Designing a nanobody against an anti-sigma factor antagonist

An arginine stood out on one helix of the target, a long, positively charged side chain beside a patch of leucines, isoleucines and small serines. The target was an anti-sigma factor antagonist from Gammaproteobacteria, and the binder was a nanobody. All structures and changes in binding here came from computation, not experiment.

Target sequence: MSILSSKEAGVLIVMPGIRLDTQSAPETDQLIVDAITRGETRVLVDFAQTGYISSAGLRVLLKATKQLKQSGGAFGLCNANEQIREVLEISGFATIIACYASLDEALQALSA

Starting nanobody: EVQLVESGGGLVQAGGSLRLSCVASGITLEEYATAWYRQPPGNERDWVATILDEYTFYADSVKGRFTVSRDNAKNTLYLQMNSLEPEDTATYYCWDIDYDIWGQGTLVTVSS

Modelled complex:
């Protein structure tokens, strides 16, 4: 499972692998934390290749949301499948994390 | 073997308070996002509150009146309910996101 990252229009795009869970969450978290420390202010998690999220994965997203809010930046998600969207809605996290249907929509919102 | 057991429900007058408990066995609550839901008579379950680590989230209808918390040493989730209203009458359930399990519920009746 490899995490990918790229940058487009001033937004750091982080793409977790097939699962964002206990095994992959630490790597994802470290990548985001390092980027924020280096000065990235706009971060997007792209779930295009991700089929599952656990409590450990939710923890990464929540931490990123809080860190970027505190620094005046922005954090969002895109391309969540139905299973991930259901988890976010049932857990109540969809009310605090910006979720976009597509990468293009997310980039437009975050690059402004 | 994994089990959640709610308790602390009862009859209370409007404006009163109750504290609900959810004791877990077979899992360690500290590791997971856990939540309270409620099911009013004749209706579907509604999300009430979620806790993950130090982060707490609340439905708009209970924000400012209810507090979710966790005692890791006792492996117990709590819901402190203040300023109770008749609309809070429901069976309250705790839920674990990773195991997707529910307790049997504890009934709260709020009289006017």

Numbering is sequential along each chain and follows no antibody scheme. In the starting model, binder D53 formed a salt bridge with that arginine, R59, while binder A33 and D98 hydrogen-bonded to target S55. Binder Y37 and W95 rested against target I90. Each design was built on the best design so far and compared with it.

The first design, L52Q, D53W and D98L, was strongly disfavored by the calculation. No reliable binding pose emerged. Binder L52 had touched target R59 and F93, and replacing both aspartates also removed the groups that bonded to target R59 and S55. Any of these losses could have mattered.

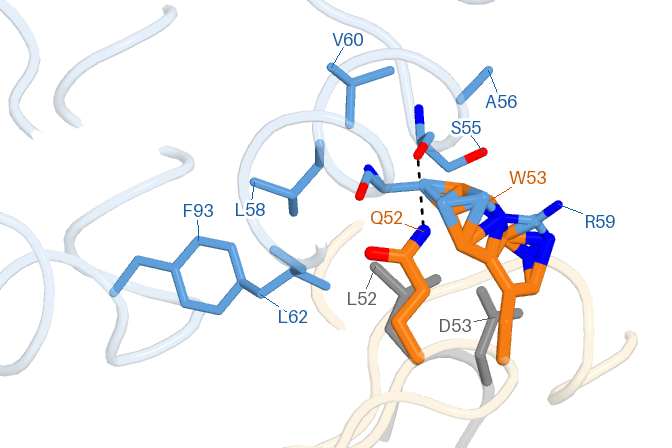
L52Q and D53W near target R59 and F93, with old side chains gray, new ones orange and target residues blue. These views use one predicted model apiece and draw its polar contacts as dashes; the text goes by what most predictions agree on, which may be fewer bonds.

A33V, Y55F and I97N together were predicted to be harmful. In CDR1, V33 added packing on target S55 and L58, but in CDR2, F55 kept target K66 and lost L62. In CDR3, N97 only grazed target V87, where isoleucine had packed. A polar amide may have been a poor partner for that valine.

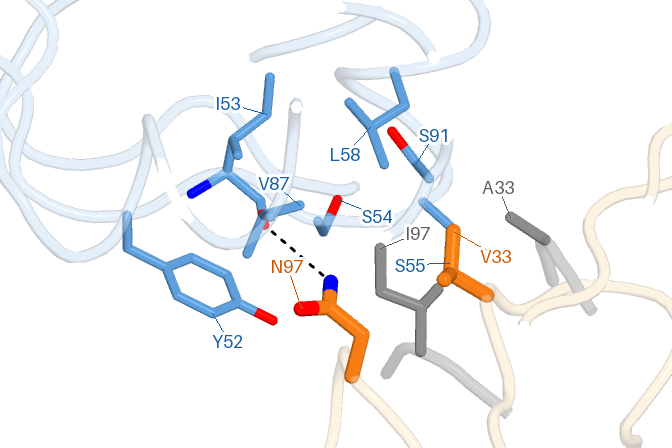
I97N and A33V beside target S55, L58 and V87.

The calculation heavily disfavored Y32L, T50H and F57V. Binder Y32 had made little contact, whereas T50 had sat against target S91 and F57 against target F93 and I96. The variant could not be placed with confidence, so crowding by histidine and a gap left by valine were only possible explanations.

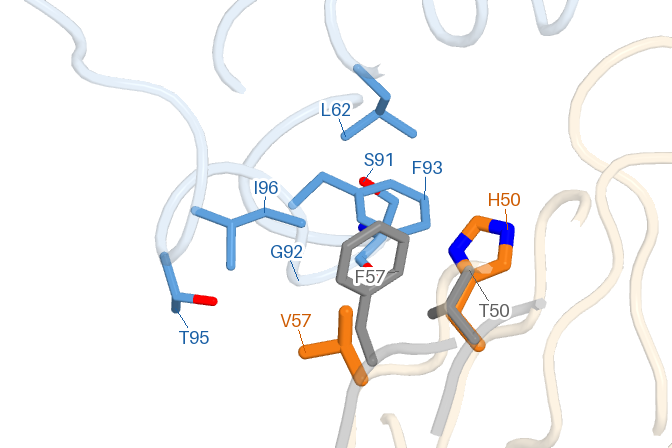
F57V and T50H with target S91, F93 and I96.

E31D, Y55F and I97L were predicted to be helpful, and all three were carried forward. Binder L97 reached target S55 and L58 as well as V87, perhaps because leucine branches farther from the backbone than isoleucine. Binder D31 kept the backbone hydrogen bond to target R59, and F55 packed on target L62 alone. The leucine was a plausible contributor, though it was not tested separately.

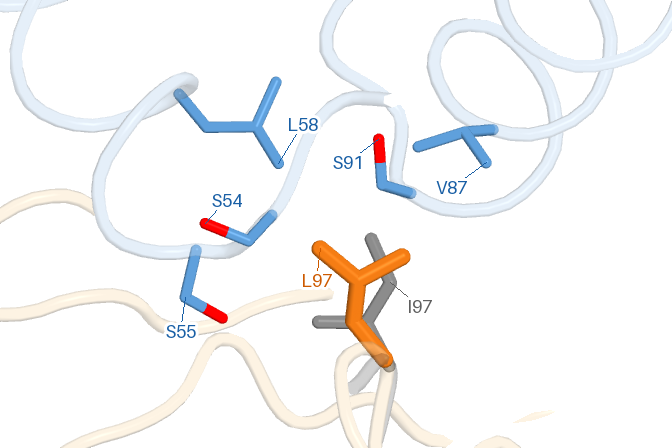
I97L among target S55, L58 and V87.

Next came T50L, L52V and W95T, predicted to be very harmful. The model found no dependable pose. Binder T50 had hydrogen-bonded to the backbone of target S91, which a leucine side chain cannot do. The other substitutions shrank side chains that had covered target L58, R59, L62 and F93 (binder L52) and target I90 and S91 (binder W95).

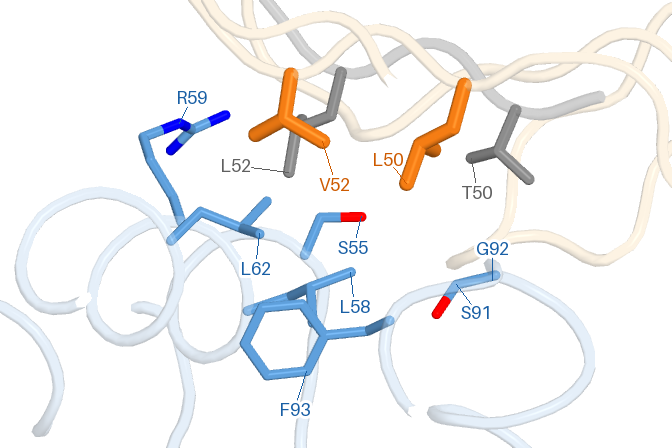
L52V and T50L near target R59, S91 and F93.

Y32H, A33V and F57L were favored by the calculation, giving a new best design so far. Binder V33 kept its backbone bond to target S55 and, with two extra methyl groups, packed on S55 and L58. Binder L57 traded target L62 for G92 while retaining F93 and I96, and nearby binder F55 gained target I96. Binder H32 stayed peripheral. Since A33V and Y55F had now both appeared in favored designs, I97N became the likeliest cause of the second design's setback.

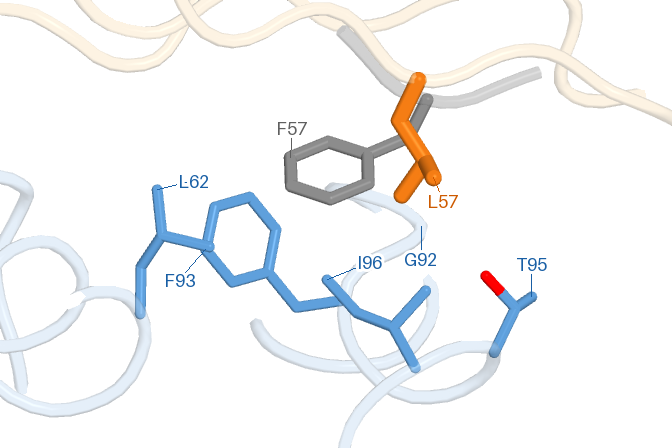
F57L against target G92, F93 and I96.

The combination of L52V, D53P and L57I was strongly disfavored in the calculation. Binder P53 still touched target R59 but had no charge to pair with it, and I57 lost target G92. Binder V52 packed on target R59 and L62, and binder E54 took over the salt bridge. Those gains apparently did not compensate, and proline may also have strained CDR2.

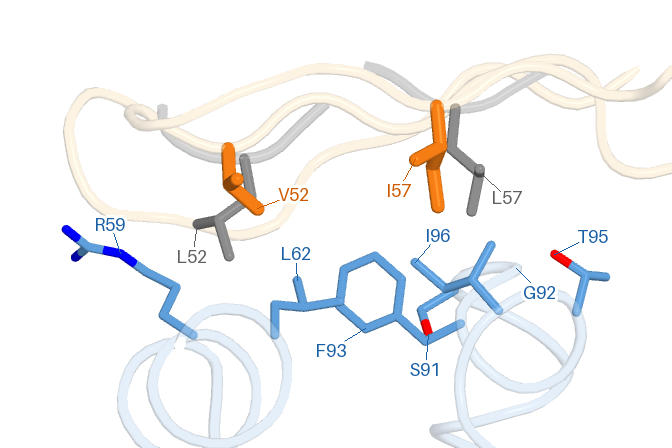
L57I and L52V with target R59, L62, F93 and I96.

D53S, F55L and D98P were predicted to do considerable harm. No trustworthy pose was obtained. The substitutions removed the carboxylates facing target R59 and S55, along with a ring that by then spanned target L62, K66, F93 and I96, so three parts of the interface were probably weakened at once.

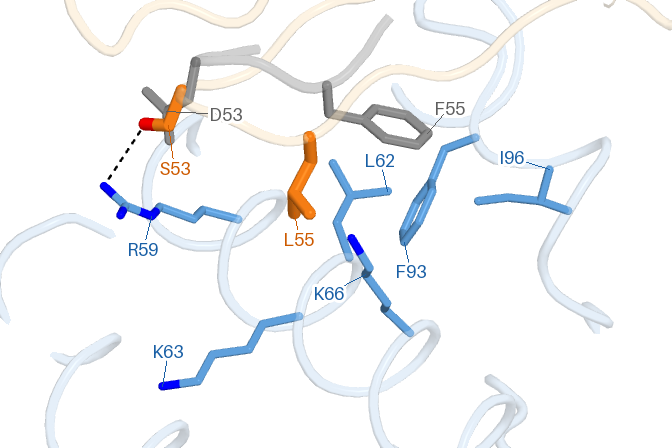
F55L and D53S near target R59, L62, K66 and F93.

With D31N, V33M and F55A, the predicted effect was harmful. Binder N31 and M33 kept their backbone hydrogen bonds, and the longer methionine packed on target L58 and S91 in place of S55 and L58. The clearest loss was at binder A55, whose single methyl only brushed target L62 and left the rest of the ring's patch.

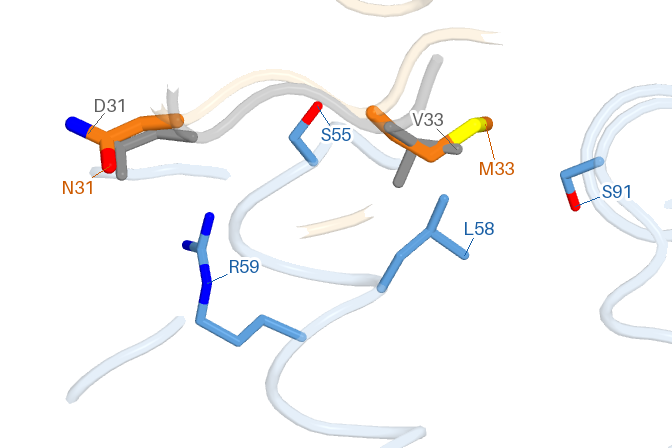
V33M and D31N beside target S55, L58, R59 and S91.

The calculation strongly disfavored D31E, H32Y and D98T. Binder E31 lost the backbone bond to target R59, Y32 remained marginal, and T98 made neither of the aspartate's hydrogen bonds to target S55. The first two substitutions merely restored starting residues, which pointed to D98T. A lone hydroxyl probably could not replace a carboxylate that engaged both the serine's backbone and its side chain.

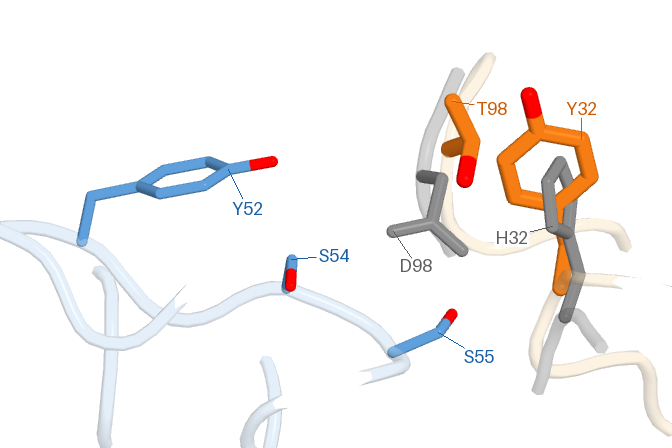
D98T and H32Y around target S54 and S55.

D31N paired with F55Y was predicted to be harmful. Binder N31 preserved the backbone bond to target R59, while Y55 held target L62 and K66 but lost F93 and I96. The added hydroxyl may have suited that oily patch poorly. However, both designs containing D31N were disfavored, so losing a negative charge near the arginine could also have mattered.

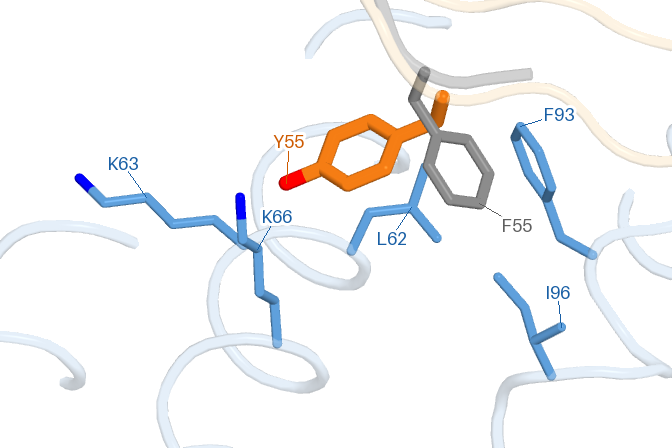
F55Y with target L62, K66, F93 and I96.

L52I, D53G and D98S came out as very harmful in the prediction. Binder I52 touched more of the target than leucine had, adding S55, L58 and L62 to R59. But binder G53 lost the salt bridge, and S98 lost the hydrogen bonds to target S55. Extra packing seemed a poor exchange for these polar interactions.

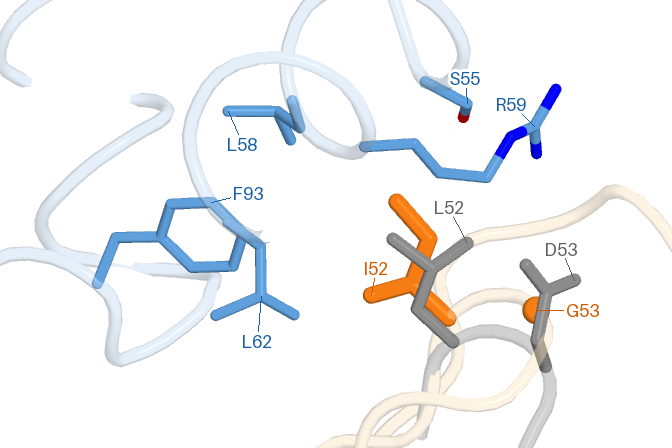
L52I and D53G near target S55, L58, R59 and L62.

D31F with L57D was heavily disfavored by the calculation. Binder F31 leaned on target R59 without the former backbone bond. Binder D57 fell away from target F93 and I96 and scarcely reached G92, consistent with the cost of putting a charge against nonpolar side chains.

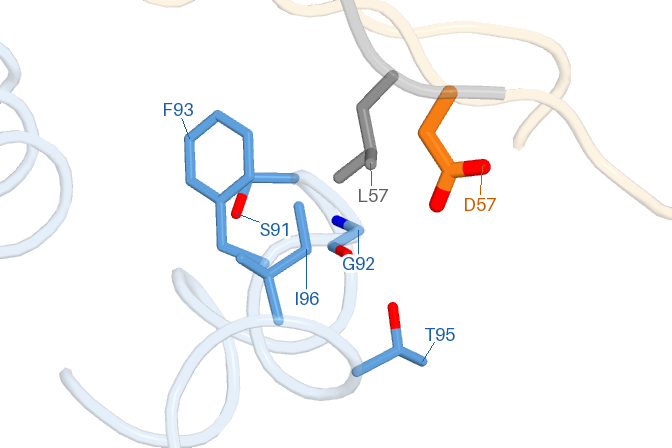
L57D beside target G92, F93 and I96.

The prediction for D31E, V33Y and L52P was severe harm. Without a credible pose, the cause stayed uncertain. Tyrosine may have been too large for the space binder V33 occupied against target S55 and L58, and proline may have distorted the loop where binder L52 had met target R59.

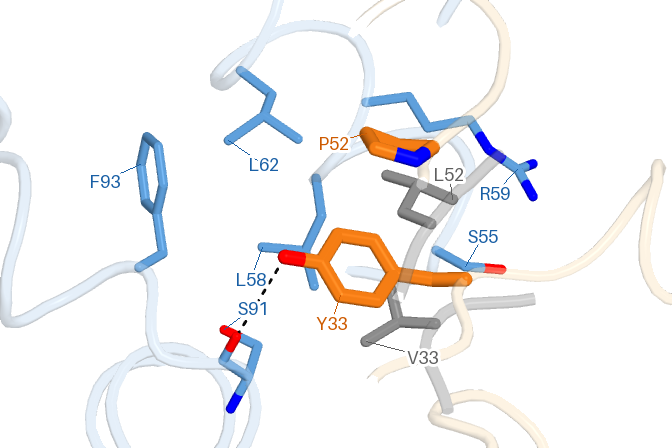
V33Y and L52P with target S55, L58 and R59.

T50Y and L52W were predicted to be very harmful. This variant had no convincing pose either. Binder T50 had been close enough to bond to the backbone of target S91, and L52 had lain against target R59, so there was probably too little room for two large rings.

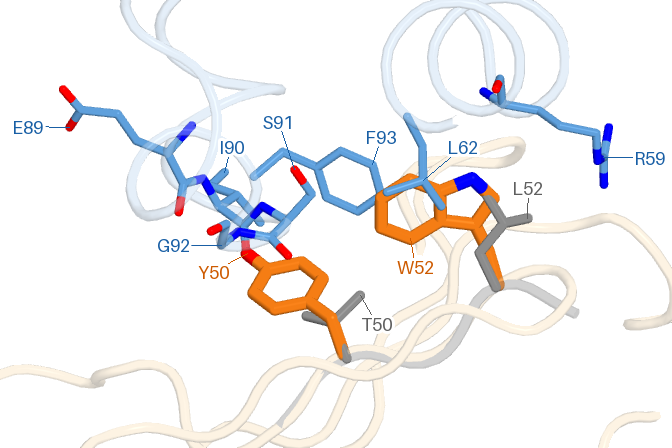
T50Y and L52W laid onto the earlier design's pose, near target R59, S91 and F93.

The calculation strongly disfavored L52D with D98E. The nanobody shifted, with binder D52 and D53 forming salt bridges to target K66, and E98 leaving target S55 to pair with R59. The backbone bonds from binder D31 and V33 to the target disappeared. The new charge pairs apparently did not make up for the original alignment.

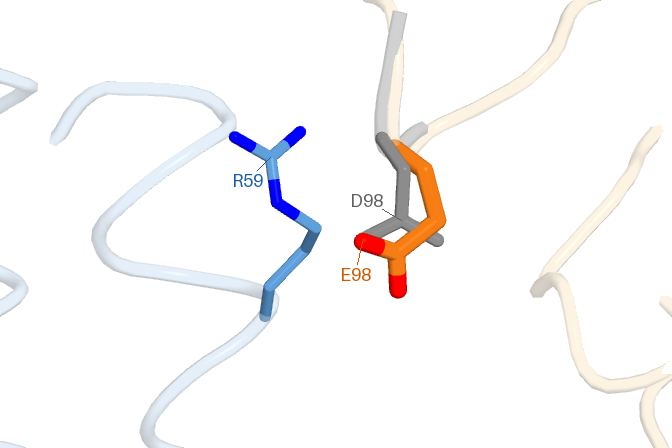
D98E and target R59, with the old binder laid onto the new pose.

T34N and E54D were predicted to be helpful, and both were kept. Neither binder position made steady contact with the target before or after, so their own contacts did not explain the result. Elsewhere, binder L52 gained packing on target F93 and binder W102 on target I90, possibly through a small adjustment of the loops.

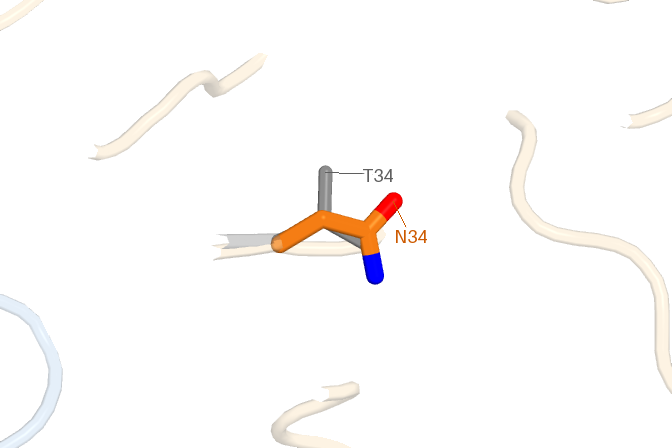
T34N, with no target residue close enough to be drawn.

That design was the best overall, and the calculation favored it strongly over the start. It carried E31D, Y32H, A33V, T34N, E54D, Y55F, F57L and I97L.

Final nanobody: EVQLVESGGGLVQAGGSLRLSCVASGITLEDHVNAWYRQPPGNERDWVATILDDFTLYADSVKGRFTVSRDNAKNTLYLQMNSLEPEDTATYYCWDLDYDIWGQGTLVTVSS

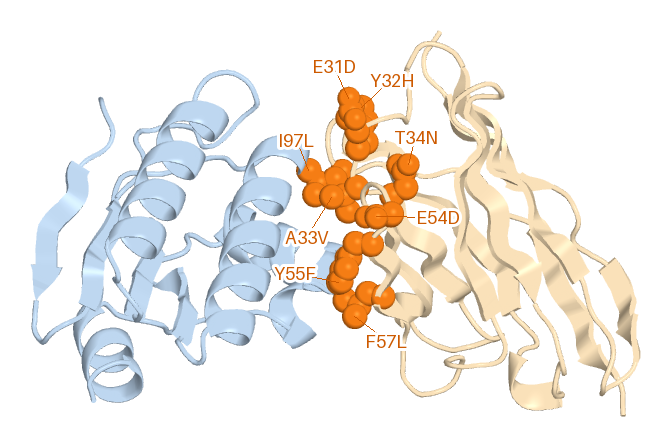
The final complex, with the target pale blue, the binder pale orange and side chains that differ from the start as orange spheres.

For this target, the predictions favored two aspartate anchors on the binder: D53 paired with target R59, and D98 hydrogen-bonded to target S55. Every design that replaced either was strongly disfavored, though always with other substitutions present. Backbone bonds from binder positions 31 and 33 held the same two target residues, while the hydroxyl-bearing binder Y37 and T50 bonded to the backbone of target I90 and S91.

Around these, the predictions favored nonpolar side chains of matched size: binder V33 and L97 against target L58, L52 against target R59 and F93, F55 and L57 over the patch around target I96, and W95 on target I90 and S91. They argued against combinations that put bulky residues at binder position 50, polar ones at 57 or 97, prolines in the contact loops or a replacement at L52, and against trading the anchors for extra contacts elsewhere.